# Recognition of a Rhodothermus marinus excisionase-family protein by a nanobody

An arginine stands out at this binding site, set in a short loop between helices that carry leucine, valine and glutamate side chains. It belongs to the target, an excisionase-family DNA binding domain protein from Rhodothermus marinus.

Target sequence: MLKAEKEQRLDPLLLTPREVCALLRIGRTTLWELRRRGLLRAVYVGRSPRFRREDVEQLVERLAVKSPIE

Starting nanobody: QVQLQESGGGLVQAGGSLRLSCAASRSAENIVIYNWYRQPPGMQRELVATIYTWGKTNYADSVKGRFTISRDRARNTVYLQMNSLKPEDTGVYYCNALQIDPITGGLISYWGQGTQVTVSS

Co-folded model of the target and the binder:
């Protein structure tokens, strides 16, 4: 019970690389490319990269606004 | 190569309802955004509704409260439930799917052929 409540409060803030790939429906190579191009920035928990969920979602929203209709 | 096939269009009286479907090919598993667009007679194509892979939706002001976009991930199908239809909703409705381009980091866009919706007075 306590673990589930703590996990709920922490879960939506930071995503692992695997979770980002699942959310964006991409592979690890594509995630690396997004990072290399500066389109998505990692924050670190120790040596482990994490991604703010809001940043990931905003990336997609920004890309969608700039897409041509055709 | 994502292929999209719309269905569910037709002729309906004002006040009626239709549900459009957009079936996506198996290669569409990598789609991050689905949109419905419409093209009224003699007008440019306009965005109607958006659904993101995380479930957020957006709607054009003209359809808010009347239209609902939804996704069945298991069937790779996106729906547009259209209620309280008006003559001004008449047009060709297009399904549009966007995926992240692994080379550029931008979006690759795919379109269906469209389905006609005609709302009579």
């Amino acid at each position: 019970m306590l673990k589930a409540e703590k996990e709920q409060r922490l879960d939506p803030l930071l995503l692992t690389p695997r979770e980002v790939c699942a959310l964006l429906r991409i592979g690890r190579t594509t995630l690396w490319e997004l990072r290399r191009r500066g389109l998505l920035r990692a924050v670190y928990v120790g040596r482990s990269p994490r991604f703010r969920r809001e940043d990931v979602e905003q990336l997609v929203e920004r890309l969608a606004v700039k897409s041509p209709i055709e | 190569q994502v292929q999209l096939q719309e269905s569910g269009g037709g002729l309906v009286q004002a006040g009626g309802s239709l549900r459009l479907s957009c079936a996506a090919s198996r290669s569409a598993e990598n789609i991050v955004i689905y949109n419905w667009y419409r093209q009224p007679p003699g007008m440019q194509r306009e965005l109607v509704a958006t659904i993101y892979t995380w479930g957020k939706t957006n709607y054009a002001d003209s359809v808010k409260g009347r239209f609902t976009i939804s996704r069945d991930r298991a069937r790779n199908t996106v729906y547009l439930q259209m209620n309280s239809l008006k003559p001004e909703d008449t047009g060709v409705y297009y399904c549009n799917a966007l995926q992240i381009d692994p080379i550029t980091g931008g979006l690759i866009s795919y379109w269906g052929q469209g389905t006609q919706v005609t709302v009579s007075s």

All structures and binding changes here are computed by a model that judges predicted interfaces; none is measured. Numbering is sequential along each chain and follows no antibody scheme.

At the start, the binder's CDR1 loop lies beside that arginine, Arg25, and against target Leu24 and Val60. CDR2 meets target Leu23 and the helix bearing Glu57 and Glu61, while CDR3 reaches target Ile26, Thr30, Arg37 and Leu63. Every replacement is in the binder, and each mutant is built on and compared with the current lead, initially the starting nanobody.

## 1. Asn30 to Gly

When Asn30 to Gly is applied in CDR1, predicted binding strengthens. The asparagine only grazes target Leu24 and Arg25, whereas glycine forms a backbone-to-backbone hydrogen bond with Arg25, and binder Glu29 gives up its own backbone bond to that residue. Glycine's conformational freedom probably lets the main chains align. This mutant becomes the current lead.

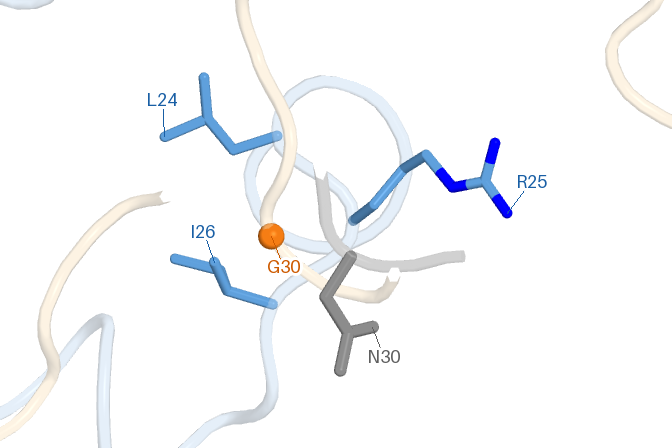
Asn30 to Gly, with the old residue in gray, the new one in orange, and target Leu24, Arg25 and Ile26 in blue. Each close-up shows one of several predicted models, with close polar atoms joined by dashes; the text counts only contacts that most of the models share.

## 2. Pro102 to Phe

In the presence of Pro102 to Phe in CDR3, modelled binding appears diminished. Proline rests on target Thr30; phenylalanine instead lies among target Leu24, Ile26, Leu34, Leu59, Val60 and Leu63. These hydrophobic contacts look attractive and do not explain the loss, though reaching them may disturb a loop shape that proline supports.

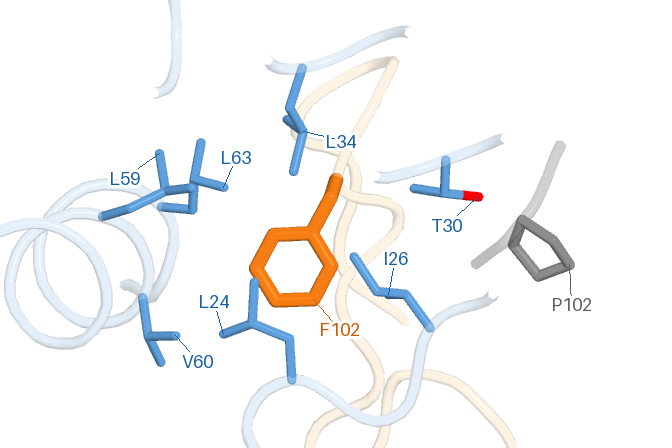
Pro102 to Phe near target Leu24, Ile26, Thr30, Leu34 and Leu63, with the old binder laid onto the new pose.

## 3. Gly30 to Phe

From what the model says, Gly30 to Phe likely diminishes binding. The ring lies against target Arg25, but the main-chain bond from position 30 disappears and that from binder Glu29 returns. Binder Thr53 also switches its hydrogen bond from the target's Leu23 backbone to Arg25. Side-chain packing seems a poor substitute for backbone pairing.

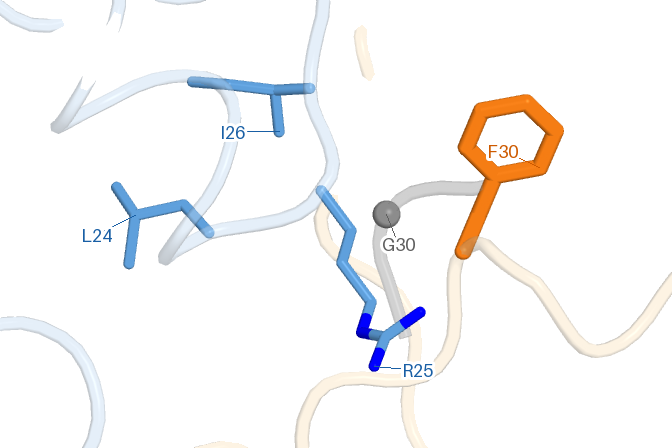
Gly30 to Phe beside target Leu24, Arg25 and Ile26.

## 4. Gly30 to Ser

The model flags Gly30 to Ser as a possible affinity loss. Serine behaves like the original asparagine, brushing target Leu24 and Arg25 while the backbone bond reverts to binder Glu29. Even a small side chain apparently disfavors the geometry that glycine adopts.

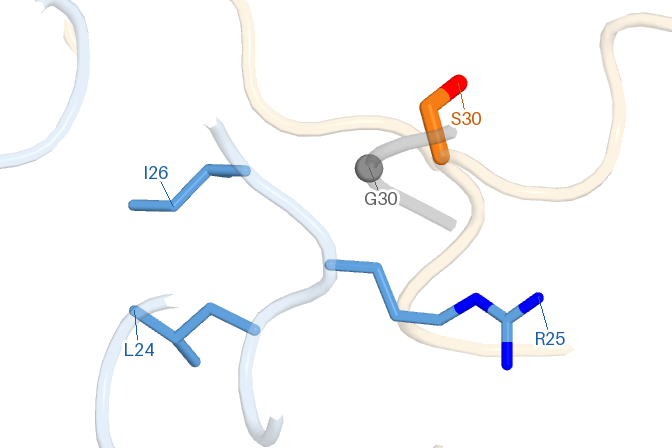
Gly30 to Ser beside target Leu24, Arg25 and Ile26.

## 5. Gly105 to Trp

When Gly105 to Trp is applied in CDR3, binding is expected to weaken. Glycine has little contact, while tryptophan covers target Thr30, Glu33, Leu34, Arg37 and Leu39, and binder Leu107 gains a backbone hydrogen bond to target Ser67. However, binder Ile100, Pro102 and Ile103 lose their respective contacts with target Ile26, Thr30 and Arg37. The bulky indole may find room by displacing its own loop.

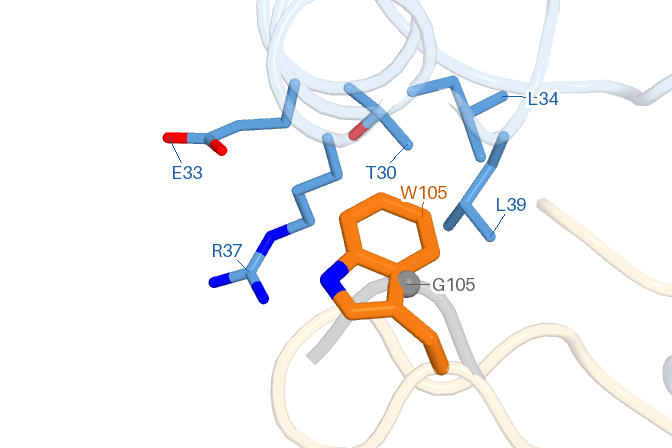
Gly105 to Trp against target Thr30, Glu33, Leu34, Arg37 and Leu39.

## 6. Val32 to Met

With Val32 to Met in CDR1, predicted binding appears greatly diminished. Valine sits against the hydrophobic target residues Leu24 and Val60. The model cannot place the mutant reliably, so its contacts are unknown; a longer side chain may simply not fit.

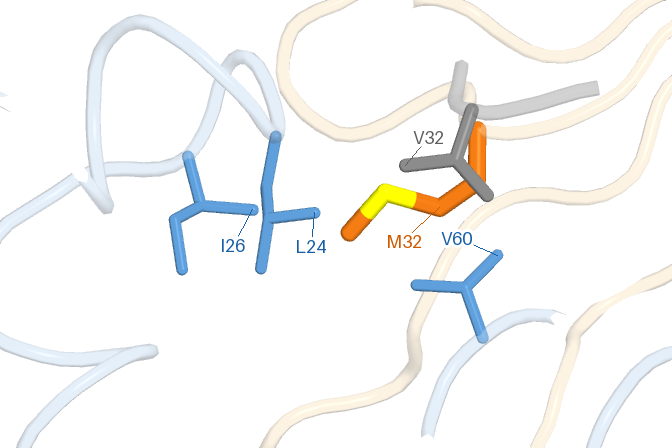
Val32 to Met near target Leu24, Ile26 and Val60.

## 7. Ile33 to Leu and Thr53 to Ser

According to the model, Ile33 to Leu in CDR1 with Thr53 to Ser in CDR2 likely diminishes binding sharply. Isoleucine presses on target Val60, whereas leucine only skims Val60 and Ala64. Serine keeps threonine's hydrogen bond to the target's Leu23 backbone but, lacking the methyl group, loses the packing there. Either loss could be responsible.

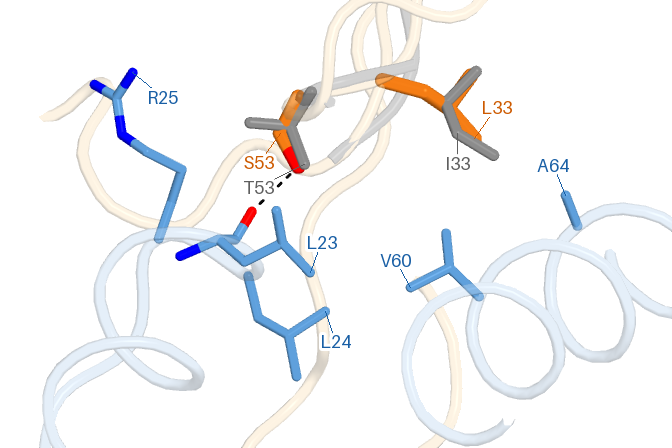
Ile33 to Leu and Thr53 to Ser near target Leu23, Val60 and Ala64.

## 8. Thr104 to Ser

The prediction for Thr104 to Ser in CDR3 is a possible affinity gain. Locally there is no clear reason: a backbone hydrogen bond to target Arg37 gives way to a faint contact, and binder Ile100 leaves target Ile26. The benefit may be indirect, since binder Pro102 now meets target Glu33, and binder Arg73 bonds to the target's Ala22 backbone and leans on Arg25. This mutant becomes the current lead.

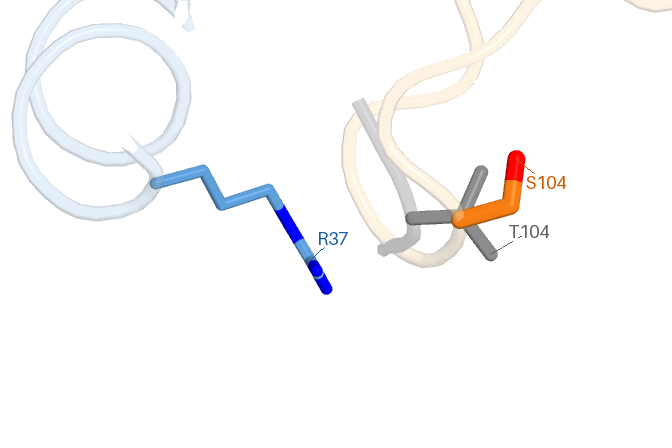
Thr104 to Ser beside target Arg37.

## 9. Leu107 to Val

When Leu107 to Val is applied in CDR3, computed binding weakens. Leucine lies on target Leu63 and Ala64 and makes a backbone hydrogen bond to Ser67. The shorter valine touches Leu63 and Ser67 but loses Ala64 and the bond. Binder Ile33 and Leu98 take up contact with Ala64, apparently without compensating, and binder Arg73 loses its recent gains.

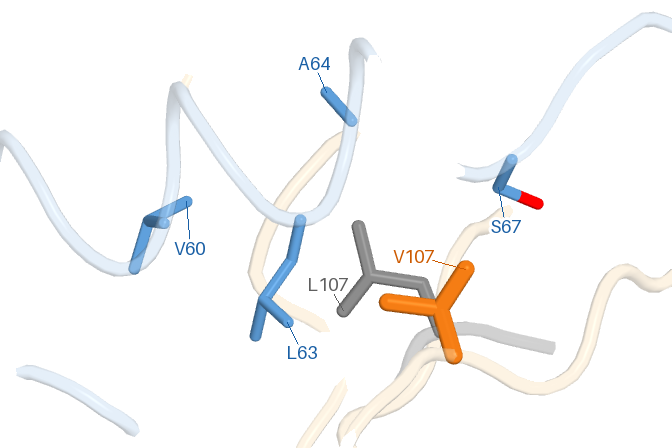
Leu107 to Val near target Val60, Leu63, Ala64 and Ser67.

## 10. Ile31 to Pro and Gly105 to Leu

In the presence of Ile31 to Pro in CDR1 and Gly105 to Leu in CDR3, modelled binding appears enhanced. Both old residues scarcely reach the target. Pro31 accepts a backbone hydrogen bond from target Arg25, and Leu105 settles against target Glu33, Leu34, Arg37 and Leu39, where leucines and the aliphatic stems of charged residues can accommodate it.

Binder Glu29 gains packing with target Arg25 and Ile26, binder Ile100 regains Ile26, and binder Arg73 leaves target Ala22 and the like-charged Arg25. Credit cannot be divided between the replacements, and both pass into the current lead.

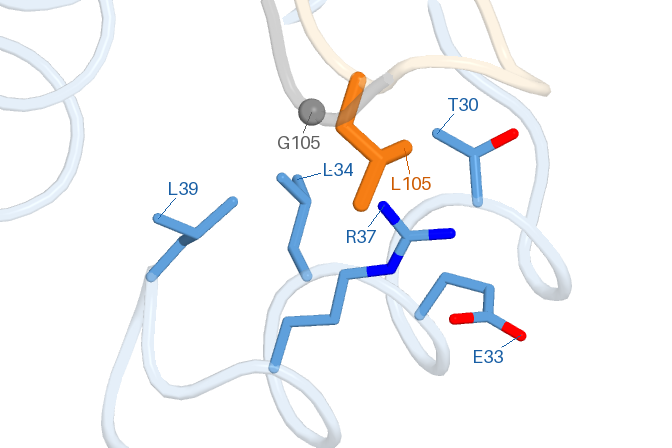
Gly105 to Leu against target Glu33, Leu34, Arg37 and Leu39.

## 11. Leu98 to Ile

By the model's account, Leu98 to Ile in CDR3 likely diminishes binding. Leucine has no persistent target contact, while isoleucine reaches target Ile69. Meanwhile binder Trp54 trades target Glu61 for Leu23, and binder Glu29 loses its packing with target Arg25. The peripheral gain seems not to repay these shifts.

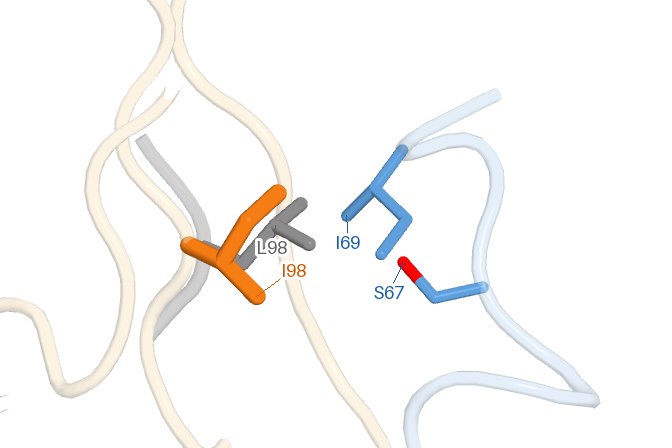
Leu98 to Ile near target Ser67 and Ile69.

## 12. Asn96 to Trp

The model flags Asn96 to Trp, at the base of CDR3, as a possible large affinity loss. Neither residue steadily touches the target. Binder Leu105 loses target Leu39, while binder Leu98 and Ser104 gain contacts with target Ala64 and Arg37, respectively. These changes hardly explain so large an effect; the indole may distort the loop's footing.

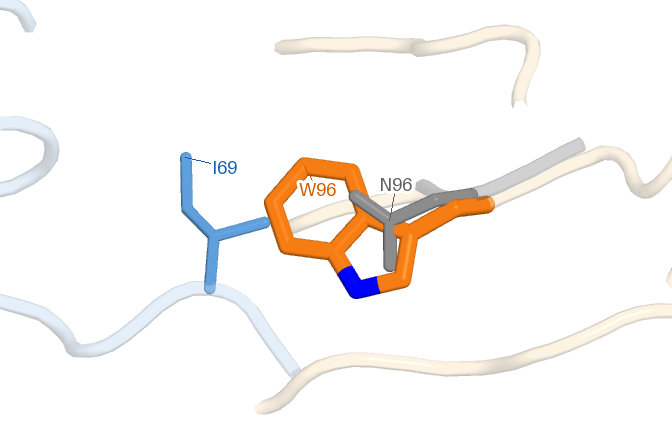
Asn96 to Trp, shown with target Ile69.

## 13. Ile33 to Val and Leu105 to Ile

When Ile33 to Val and Leu105 to Ile are applied together, binding is predicted to weaken. Ile105 keeps leucine's partners, and binder Ile103 and Ser104 gain backbone hydrogen bonds to target Arg37. The shortened Val33, however, almost loses target Val60. That is a plausible cause, although neither replacement is tested alone.

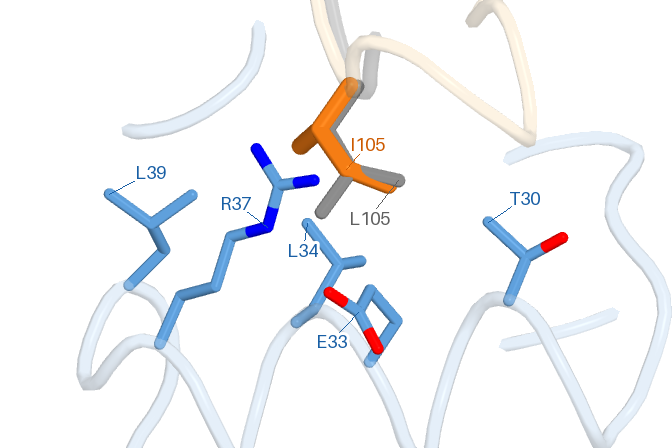
Leu105 to Ile against target Glu33, Leu34, Arg37 and Leu39.

## 14. Gly30 to Arg

With Gly30 to Arg, computed binding appears greatly diminished. Side-chain contact with target Arg25 replaces the backbone pairing, and binder Glu29 loses its hold on target Arg25, Ile26 and Gly27. Losing glycine's geometry is again the likely problem, perhaps compounded by bringing positive charges together.

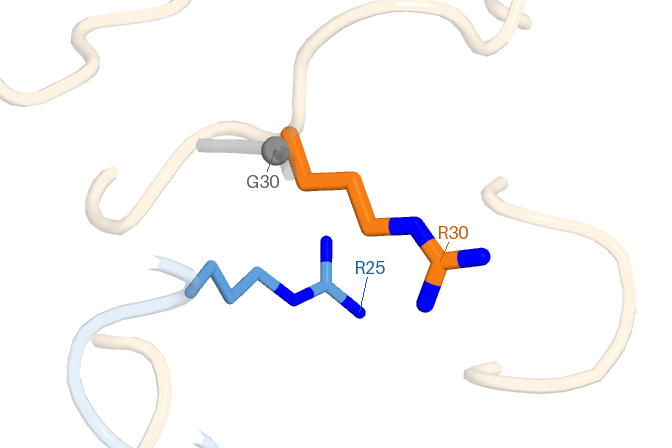
Gly30 to Arg beside target Arg25.

## 15. Ile100 to Ser

From what the model says, Ile100 to Ser in CDR3 likely diminishes binding severely. Isoleucine covers target Leu24, Ile26 and Leu63; serine offers only a hydrogen bond to the Leu24 backbone. Among other shifts, binder Glu29 and Gly30 lose their hydrogen bonds to the target loop, and binder Val32 leaves target Val60. This hydrophobic contact may therefore help position CDR1 too.

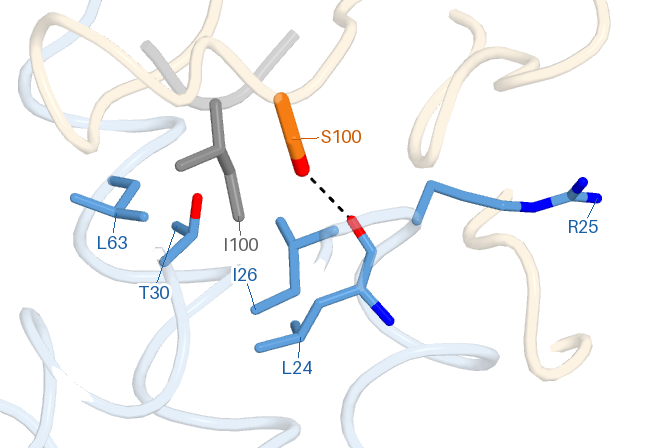
Ile100 to Ser near target Leu24, Arg25, Ile26 and Leu63.

## 16. Pro31 to Trp

Pro31 to Trp is flagged in the prediction as a possible affinity loss. Tryptophan merely brushes target Arg25, without proline's backbone bond. Binder Glu29 loses its contacts along the target loop, and binder Arg73 again approaches the like-charged Arg25. Proline's rigid ring probably helps hold CDR1 in shape.

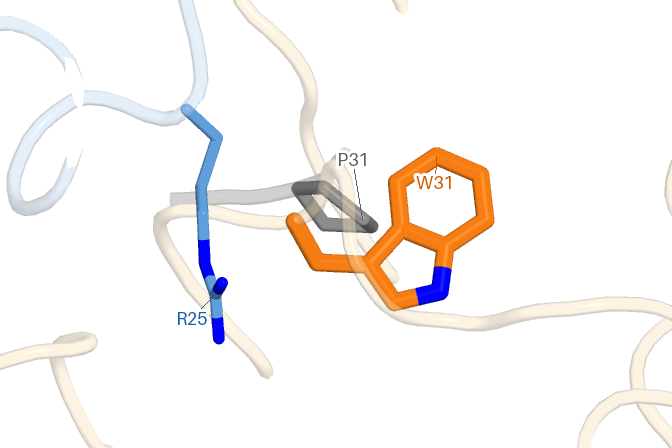
Pro31 to Trp beside target Arg25.

## 17. Glu29 to Tyr and Gly30 to Trp

When Glu29 to Tyr and Gly30 to Trp are applied in CDR1, binding is expected to weaken greatly. Glutamate lies along target Arg25 and Ile26 and bonds to the Gly27 backbone, whereas tyrosine only grazes Arg25. Tryptophan rests on Arg25 without the main-chain bond. This agrees with the other replacements of Gly30, but leaves tyrosine's share unknown.

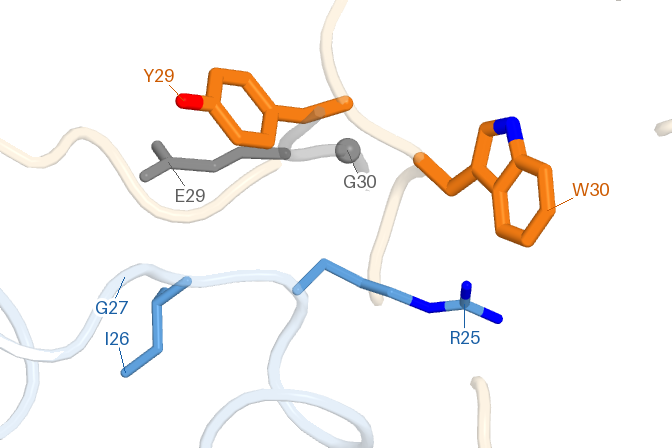
Glu29 to Tyr and Gly30 to Trp beside target Arg25, Ile26 and Gly27.

## 18. Val32 to Tyr

In the presence of Val32 to Tyr, modelled binding appears much diminished. Tyrosine retains target Leu24 and Val60 and adds a hydrogen bond to the Val60 backbone. Its neighbors rearrange, however: despite new contacts with target Leu23 and Arg25 elsewhere, binder Glu29, Ile33 and Trp54 lose packing with target Arg25, Val60 and Glu61, respectively. As with methionine, the side chain may be too large.

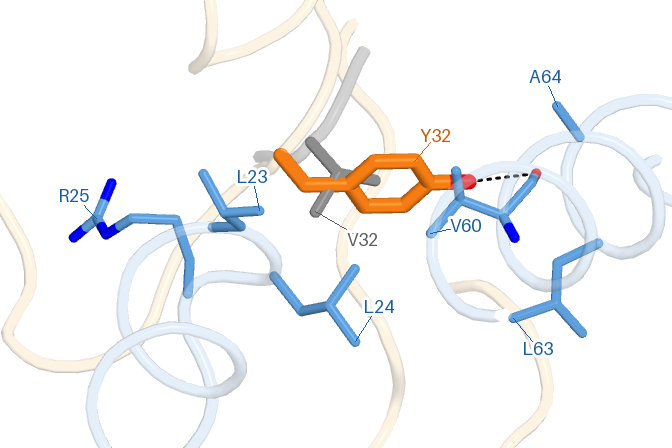
Val32 to Tyr among target Leu23, Leu24, Arg25, Val60 and Leu63.

## 19. Glu29 to Ser and Ile100 to Leu

According to the model, Glu29 to Ser with Ile100 to Leu likely diminishes binding. Serine reduces glutamate's contacts to a light touch on target Arg25. Leucine keeps target Ile26 but loses Leu24 and Leu63. Binder Pro102 gains target Thr30, while binder Gly30 loses its backbone pairing. Shorter reach at position 29 and altered branching at 100 may both contribute.

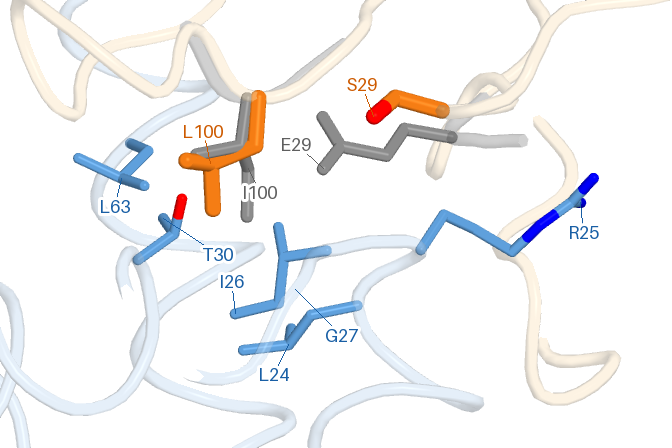
Glu29 to Ser and Ile100 to Leu near target Leu24, Arg25, Ile26, Gly27 and Leu63.

## What the target asks of a binder

The best design is mutant 10, which carries Asn30 to Gly, Ile31 to Pro, Thr104 to Ser and Gly105 to Leu. It is predicted to bind far better than the starting nanobody, and its interface is modelled with confidence.

Final sequence: QVQLQESGGGLVQAGGSLRLSCAASRSAEGPVIYNWYRQPPGMQRELVATIYTWGKTNYADSVKGRFTISRDRARNTVYLQMNSLKPEDTGVYYCNALQIDPISLGLISYWGQGTQVTVSS

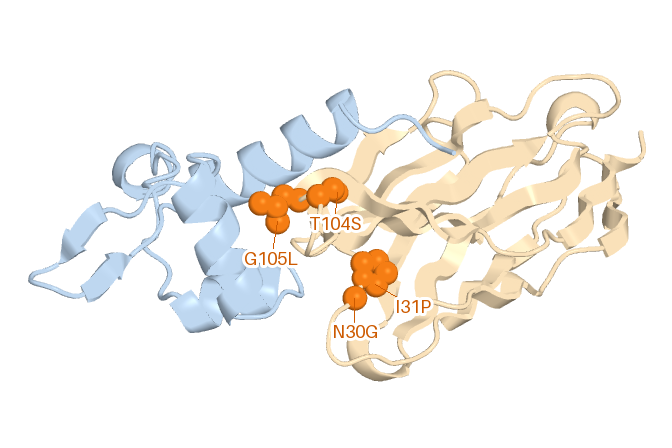
The whole final complex, with the target in pale blue, the binder in pale orange and the side chains that differ from the start as orange spheres.

At the target's Arg25 loop, the predictions favor recognition through the binder's backbone: glycine at 30 and proline at 31, with Glu29 reaching the target's Gly27 backbone. Every alternative tried at position 30 fares worse.

On the hydrophobic surface of target Leu24, Ile26, Val60 and Leu63, they favor closely fitted aliphatic residues, namely binder Val32, Ile33, Ile100 and Leu107. Leucine at 105, favored together with Pro31, covers target Leu34 and Leu39, and serine is preferred to threonine at 104. In CDR2, Thr53 bonds to the target's Leu23 backbone, while the unvaried Tyr52, Trp54 and Lys56 supply aromatic packing around target Val60 and a salt bridge to Glu61.

The predictions argue against added bulk at binder positions 30, 32 and 96, against the aromatic residues tried at 31, 102 and 105, and against a small polar residue at 100. They tend to reward a new contact only when the backbone pairing and hydrophobic packing around it survive.